# Mutating a nanobody against the S1 motif domain of ribosomal protein bS1

The target is the S1 motif domain of small ribosomal subunit protein bS1 from Helicobacter pylori, and the binder is a 123-residue nanobody.

Target sequence: GYAIKVVVSNIEHYGVFVDIGNDIEGFLHVSEISWDKNVSHPSHYLSVGQEIDVKIIDIDPKNRRLRVSLK

Starting binder sequence: EVQLVESGGGLVQPGGSLRLSCAASGFTIDEYPISWVRQAPGKGLEWIGRIRGDGKTFYNPSLKSLVTISRDNSKNTLYLQMNSLRAEDTATYYCAREDPAYLFSDLEDMSYWGQGTTVTVSS

Structure prediction before any mutation:
């Protein structure tokens, strides 16, 4: 998919939330950070406030959420 | 064991207000995103909003002016404040938790649901 720039807003062990704007939340699951199966924690790769380029892989307008990937 | 128990439902007059509670056990309320969802009689599920572990809230735009989600970490409890209630707000209200094991599936597919609390808006 469609590529966009986003800012990392919150990091959890299962994934990373990103700010897309307009009250739309992006979610980057830990498995979508790298092709490496053994990503143990996203903080090893990303920091809050970091601007990253992501691809949109799923859209849920009812929940105002996008699922995104770095792969 | 993860459990979510909703309470605070009941009969309320149009224009009234009501605060629903969602008591969590088996996890701390700030570990995972938790949503409020409702189901009117004979209708499908309607997402109301959610709160993330860091406290940020997100709302269904059609309901945003009528509802507020908050929580009290010391009581491990989530709240839904509803104002200016209308007959169409009659529904069973649920809190539901996302589970990391299911974050690859549809965003509507939440793994832990409460039993619900019923709100009836009627004169």
């Amino acid at each position: 998919g469609y590529a966009i720039k986003v800012v990392v807003s919150n990091i959890e062990h299962y994934g990373v939330f990103v700010d897309i704007g307009n009250d739309i939340e992006g979610f980057l699951h830990v498995s979508e950070i790298s092709w490496d199966k053994n990503v143990s924690h996203p903080s090893h790769y990303l920091s809050v406030g970091q601007e990253i380029d992501v691809k949109i892989i799923d859209i849920d307008p009812k929940n105002r959420r996008l699922r995104v990937s770095l792969k | 064991e993860v459990q979510l128990v909703e309470s605070g439902g009941g009969l309320v007059q149009p224009g009234g207000s009501l605060r629903l509670s969602c008591a969590a056990s088996g996890f701390t309320i700030d570990e995972y995103p938790i949503s409020w969802v409702r189901q009117a009689p004979g209708k499908g599920l309607e997402w109301i909003g959610r709160i993330r572990g860091d406290g940020k809230t997100f709302y269904n735009p059609s309901l945003k002016s009528l509802v507020t989600i908050s929580r009290d970490n010391s009581k491990n409890t989530l709240y839904l404040q509803m104002n200016s209630l209308r007959a169409e707000d009659t529904a069973t209200y649920y809190c539901a938790r996302e589970d990391p094991a299911y974050l690859f599936s549809d965003l509507e597919d939440m793994s832990y649901w409460g039993q619900g609390t019923t709100v009836t808006v009627s004169s």

All structures and binding outcomes described here are computed predictions, not measurements. Numbering is sequential along each chain, and residues belong to the binder unless marked as the target's.

The site on the target includes an aromatic patch (Tyr14, Phe17, Phe27 and His29), acidic Asp23 and Glu25, and basic Arg65 and Arg67. In the binder's second binding loop, CDR2, Arg50 and Arg52 both form salt bridges with target Glu25. In CDR3, Glu98 pairs with target Arg65, while Pro100, Leu103 and Phe104 rest on the aromatic patch. The starting design is the first running best.

## Trial 1: threonine 28 to leucine, phenylalanine 104 to leucine, serine 105 to glycine, methionine 110 to lysine

Judged against the running best, these mutations confer little change in predicted binding and are not kept. Positions 28 in CDR1 and 110 in CDR3 make no lasting contact before or after. Positions 104 and 105 lose their backbone hydrogen bonds to target Arg67, and 104 leaves target His29. New contacts may compensate, including Pro100 against target Phe27.

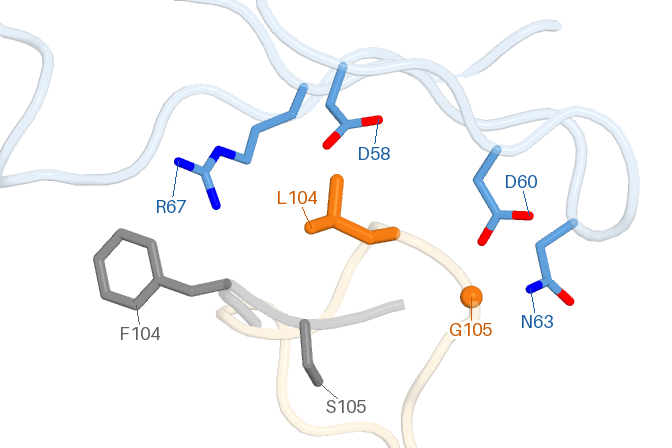
The mutations to Leu104 and Gly105 near target Asp60 and Arg67, with the old binder laid onto the new pose, old side chains gray, new ones orange and target residues blue. These views use one predicted model apiece and draw its polar contacts as dashes; a bond that most other predictions lack is treated as absent in the text.

## Trial 2: arginine 52 to glycine, phenylalanine 58 to serine

This CDR2 variant is predicted to bind far less tightly than the running best. Arg52 hydrogen-bonds to target Ser9, lies against target Phe17 and pairs with target Glu25, which Phe58 also touches. The variant cannot be placed reliably, plausibly because glycine and serine supply neither the charge nor the bulk.

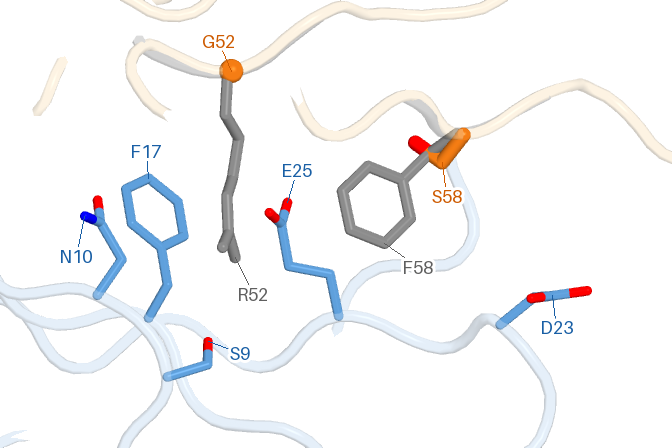
The mutations to Gly52 and Ser58, laid onto the earlier pose near target Ser9, Phe17 and Glu25.

## Trial 3: arginine 50 to serine, proline 100 to lysine, leucine 103 to tyrosine, phenylalanine 104 to lysine

Modelled against the target, this variant shows a large loss in affinity. No dependable pose emerges. Serine cannot reproduce the salt bridge from Arg50 to target Glu25, and two lysines replace nonpolar residues facing the aromatic patch. Either change could be costly, but the trial does not separate them.

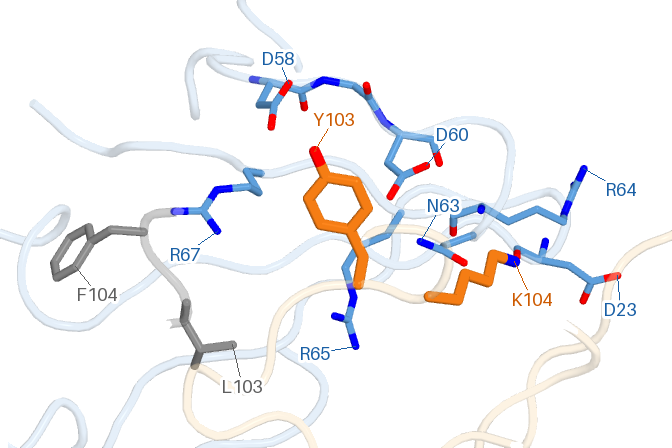
The mutations to Tyr103 and Lys104, laid onto the earlier pose near target Asp60, Arg65 and Arg67.

## Trial 4: leucine 103 to asparagine

Owing to this CDR3 mutation, the predicted complex strengthens, and the variant becomes the running best. Leu103 lies against target Tyr14 and Phe27. Asn103 instead meets target His29 and Arg67, keeping the backbone hydrogen bond to the latter. Phe104 meanwhile settles against target Phe17, Phe27 and Arg65. The polar side chain appears to suit its new neighbours while freeing the aromatic patch for a ring.

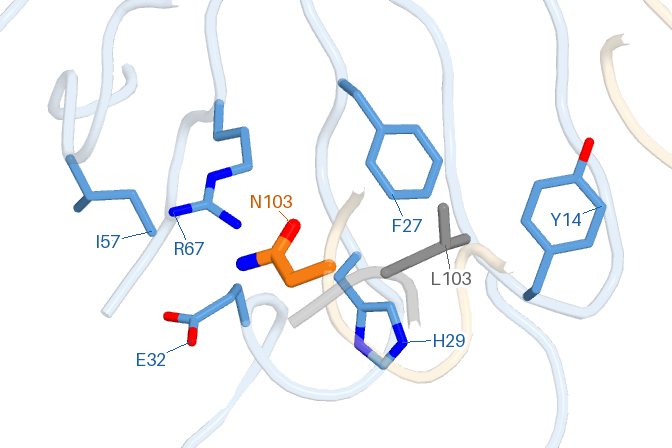
Leucine 103 to asparagine among target Tyr14, Phe27, His29 and Arg67.

## Trial 5: glutamate 31 to glutamine, phenylalanine 104 to tyrosine

Predicted binding after these mutations is worse than that of the running best. Position 31 in CDR1 only grazes target Tyr14 in either form. Tyr104 loses contact with target Phe17 and the backbone hydrogen bond to target Arg67, and Asn103 leaves target His29. The added hydroxyl may fit this nonpolar patch poorly, although Gln31 could also contribute.

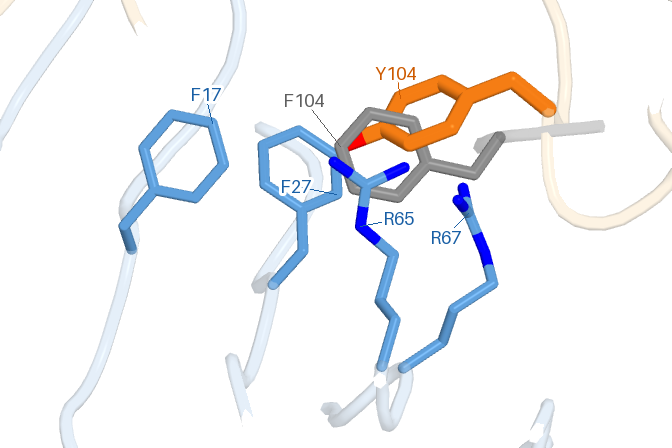
Phenylalanine 104 to tyrosine beside target Phe17, Phe27, Arg65 and Arg67.

## Trial 6: arginine 50 to serine, arginine 52 to lysine, glycine 53 to tyrosine, asparagine 103 to arginine

Judged against the running best, these mutations confer greatly diminished predicted binding. The variant has no reliable pose. Both arginines that pair with target Glu25 are replaced, a bulky ring enters where Gly53 skims target Glu12, and the favourable Asn103 is lost. Any of these could matter.

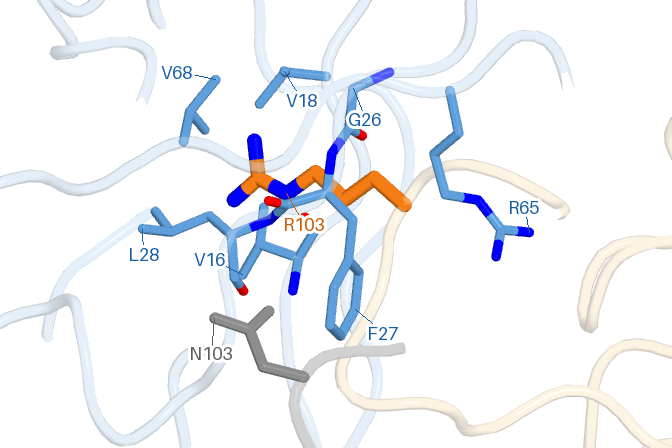
Asparagine 103 to arginine, laid onto the earlier pose near target Phe27, Leu28 and Arg65.

## Trial 7: proline 100 to phenylalanine, leucine 107 to lysine

This CDR3 variant is expected to bind more tightly than the running best, and both mutations are carried forward. Pro100 packs against target Tyr14, whereas Phe100 spans target Tyr14, Phe17 and Phe27, keeping the backbone hydrogen bond to target His29. Pro33 also reaches target Phe17 as Phe104 leaves it. Lys107 loses the leucine's faint contact with target Asp60. Broader aromatic packing is the likelier cause, though neither mutation is tested alone.

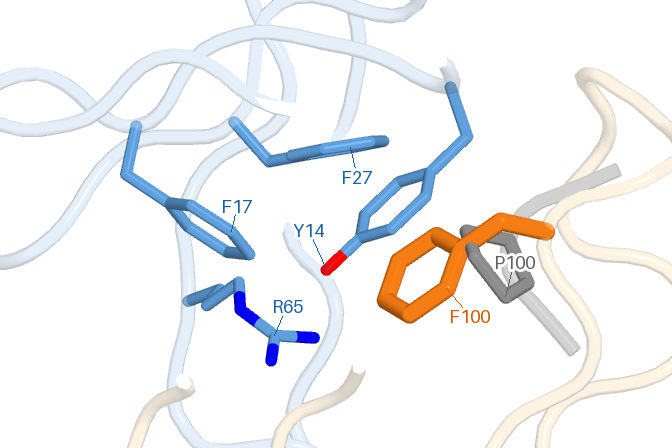
Proline 100 to phenylalanine beside target Tyr14, Phe17 and Phe27.

## Trial 8: tyrosine 102 to lysine

Modelled against the target, this variant shows essentially no change in affinity and is set aside. In CDR3, Tyr102 only brushes target His29, while Lys102 packs against it, as Phe104 now does. Extra contact does not always bring a predicted gain.

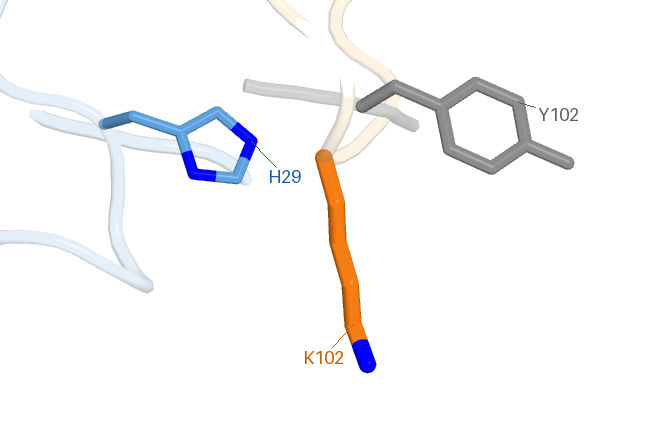
Tyrosine 102 to lysine next to target His29.

## Trial 9: tyrosine 102 to lysine, serine 105 to glycine

With these mutations, the predicted complex stays about as strong as before, so the running best stands. This time Lys102 merely grazes target His29. Gly105 gives up the serine's hydrogen bond to target Asp58, suggesting that this bond contributes little.

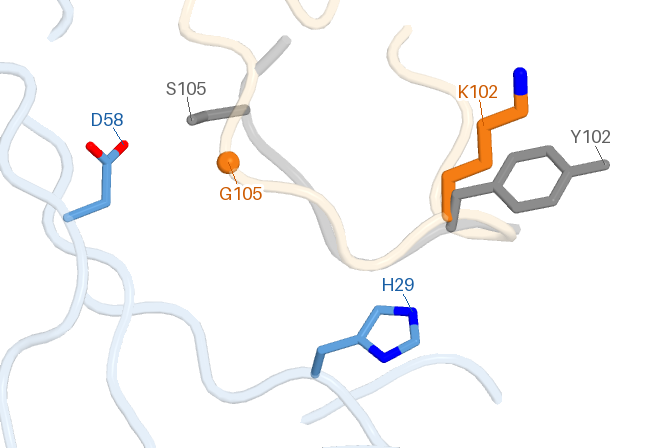
The mutations to Lys102 and Gly105 with target His29 and Asp58.

## Trial 10: isoleucine 34 to methionine, phenylalanine 104 to leucine

Predicted binding after these mutations is on par with that of the running best, and neither is kept. Position 34 in CDR1 stays out of the interface. Phe104 by now only skims target Arg67, and Leu104 is similarly marginal. With Phe100 covering the aromatic patch, a ring at 104 seems dispensable.

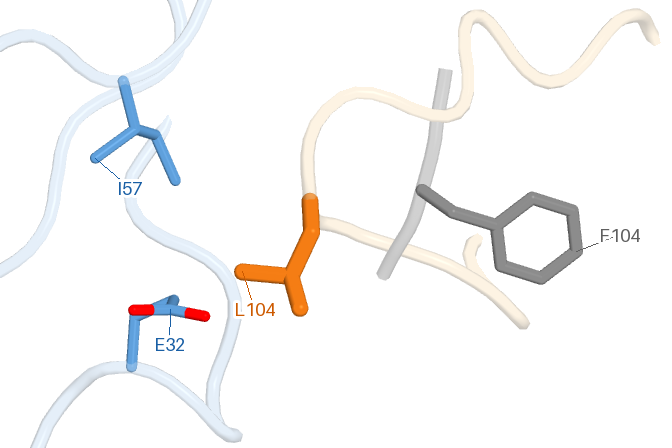
Phenylalanine 104 to leucine near target Glu32 and Ile57.

## Trial 11: serine 111 to alanine

Judged against the running best, this mutation confers no appreciable change in predicted binding and is dropped. Neither residue at this CDR3 position holds a contact with the target, which fits the result.

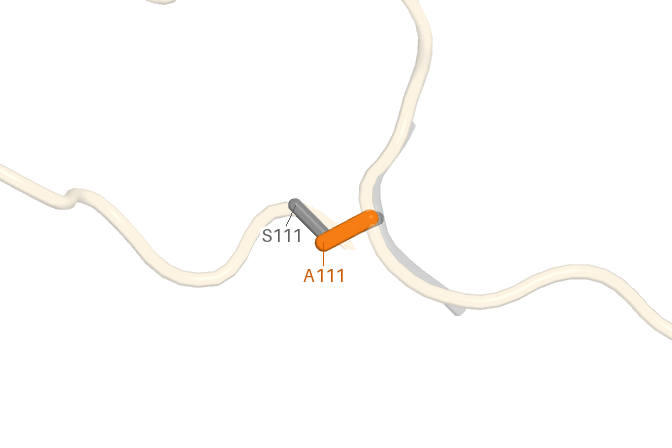
Serine 111 to alanine, with no target residue close enough to draw.

## Trial 12: aspartate 54 to asparagine, phenylalanine 100 to tryptophan

This variant is predicted to bind far less tightly than the running best. Position 54 in CDR2 stays against target Asn10. The pose shifts, however, and Trp100 leaves the aromatic patch for glancing contacts with target Asp60, Arg65 and Arg67. The larger ring may fit the patch less well than phenylalanine does.

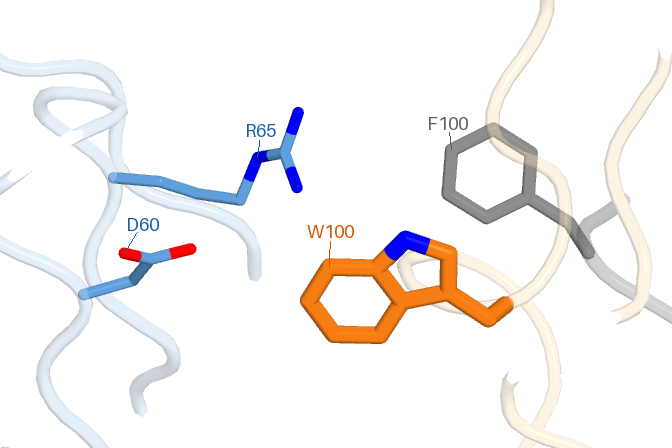
Phenylalanine 100 to tryptophan near target Asp60 and Arg65, with the old binder laid onto the new pose.

## Trial 13: arginine 50 to lysine, phenylalanine 100 to isoleucine, asparagine 103 to histidine, aspartate 109 to tryptophan

Modelled against the target, this variant shows a large loss in affinity. Its placement is uncertain, so only the old contacts offer clues. Arg50 pairs with target Glu25, Phe100 covers the aromatic patch, Asn103 hydrogen-bonds to target Ser31 and Glu32, and Asp109 in CDR3 pairs with target Lys62. Disturbing them together probably removes too much support.

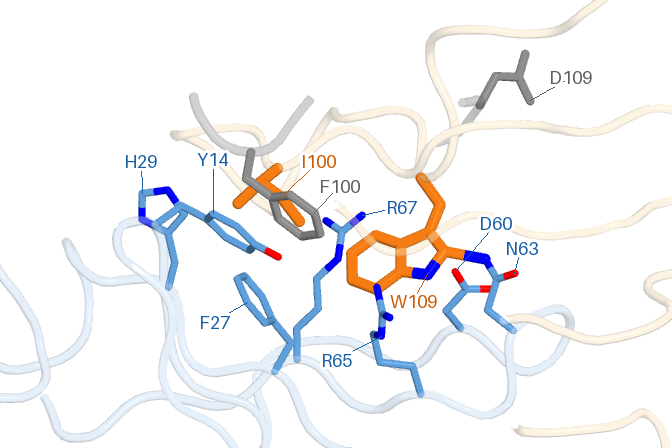
The mutations to Ile100 and Trp109 with target Tyr14, Phe27, Asp60 and Arg65.

## Trial 14: arginine 52 to tyrosine, phenylalanine 58 to histidine, phenylalanine 100 to isoleucine, serine 105 to lysine

Owing to these mutations, the predicted complex weakens sharply. Again no trustworthy pose results. Tyr52 cannot form a salt bridge with target Glu25, and Ile100 offers the aromatic patch no flat ring. Both are plausible causes, but His58 and Lys105 may share the responsibility.

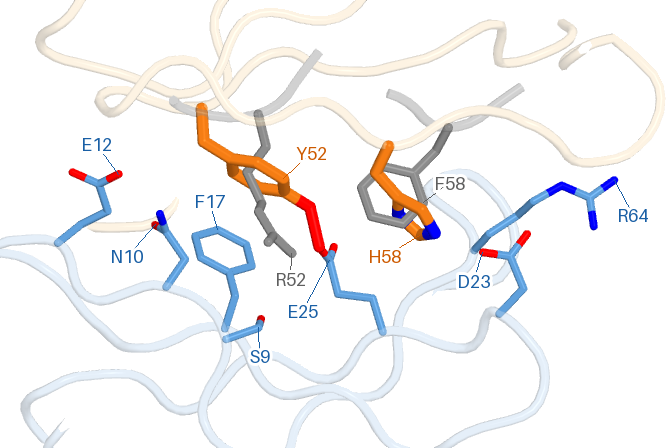
The mutations to Tyr52 and His58 near target Ser9, Phe17, Asp23 and Glu25.

## Trial 15: glutamate 31 to proline, aspartate 54 to threonine, phenylalanine 58 to tryptophan, glutamate 108 to aspartate

Predicted binding after these mutations is far worse than that of the running best. Yet Pro31 keeps a backbone hydrogen bond to target Tyr14, Thr54 stays against target Asn10, and Trp58 against target Glu25. Asp108 in CDR3 adds a faint touch on target Lys62. The contacts do not explain the loss.

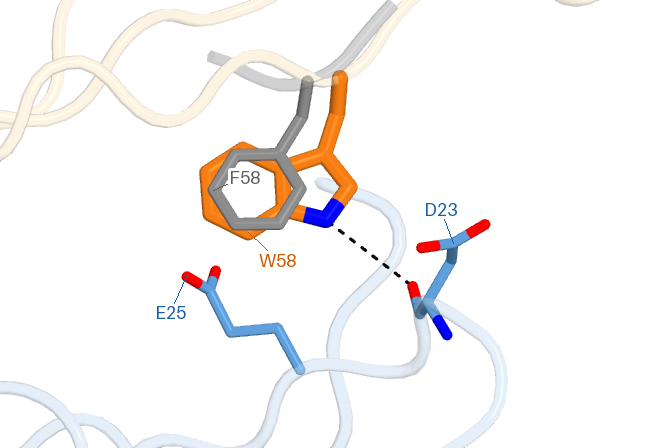
Phenylalanine 58 to tryptophan beside target Asp23 and Glu25.

## Trial 16: phenylalanine 100 to tryptophan, serine 105 to valine

Judged against the running best, these mutations confer diminished predicted binding. Trp100 retains target Tyr14 and Phe27 and reaches target Arg67, but loses target Phe17 and the backbone hydrogen bond to target His29. Val105 trades a hydrogen bond to target Asp58 for a backbone one to target Arg67. As in trial 12, tryptophan seems the poorer fit, though it again arrives with another mutation.

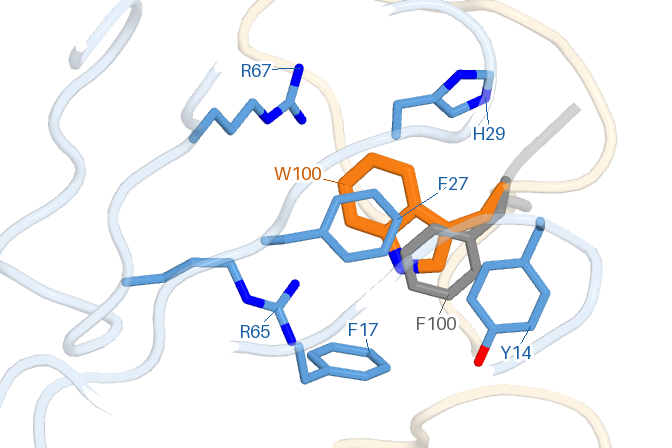
Phenylalanine 100 to tryptophan among target Tyr14, Phe17, Phe27, His29 and Arg67.

## Trial 17: tyrosine 102 to lysine, phenylalanine 104 to leucine, aspartate 106 to glycine, lysine 107 to leucine

This CDR3 variant is expected to bind more tightly than the running best and replaces it. Lys102 gains a backbone hydrogen bond to target His29, while position 104 still only skims target Arg67. Two previously detached positions now touch lightly: Gly106 meets target Asp60 and Arg65, and the restored Leu107 meets target Asn63. Elsewhere, Tyr32 hydrogen-bonds to target His13, and framework Trp47 rests on target Lys62 and Asn63.

Lys102 and Leu104 bring no predicted gain in earlier trials, which points to positions 106 and 107 or to the combination. Glycine may help by adding flexibility and removing a negative charge near target Asp60.

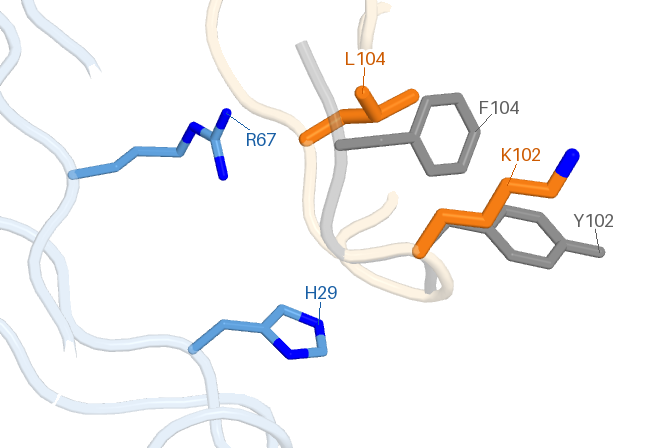
The mutations to Lys102 and Leu104 near target His29 and Arg67.

## The final design

The trial 17 variant is the overall best. It differs from the start by Phe100, Lys102, Asn103, Leu104 and Gly106, all in CDR3. Its predicted binding is far better than that of the starting design, and its interface is modelled with moderate confidence.

Final binder sequence: EVQLVESGGGLVQPGGSLRLSCAASGFTIDEYPISWVRQAPGKGLEWIGRIRGDGKTFYNPSLKSLVTISRDNSKNTLYLQMNSLRAEDTATYYCAREDFAKNLSGLEDMSYWGQGTTVTVSS

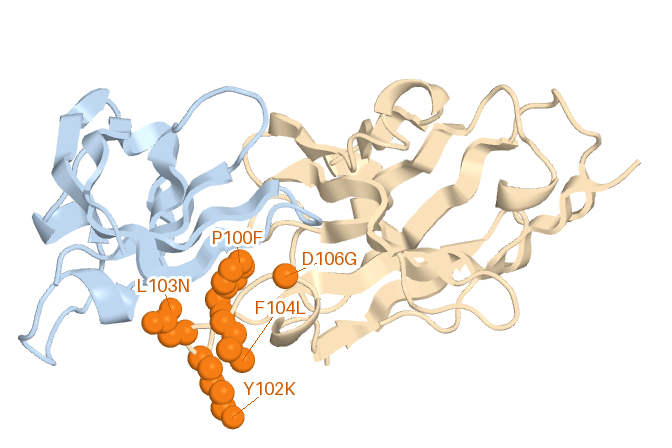
The whole final complex, with the target pale blue, the binder pale orange and side chains that differ from the start as orange spheres.

## What this target wants from a binder

The predictions favour arginines at 50 and 52 to pair with target Glu25, with Phe58 packed alongside. Every variant that alters these positions fares far worse, although each carries several mutations. Further salt bridges, untested by mutation, join Lys56 to target Asp19, Lys64 to target Asp23 and Glu98 to target Arg65.

In CDR3, the predictions favour phenylalanine at 100 against target Tyr14 and Phe27, and a small polar asparagine at 103 beside target His29, Glu32 and Arg67. Position 102 accepts lysine, 104 accepts leucine and 105 accepts glycine, while the best design has uncharged residues at 106 and 107.

The modelled results argue against replacing the CDR2 arginines, placing tryptophan at 100, adding a hydroxyl at 104 while it occupies the aromatic patch, or changing several well-engaged residues at once.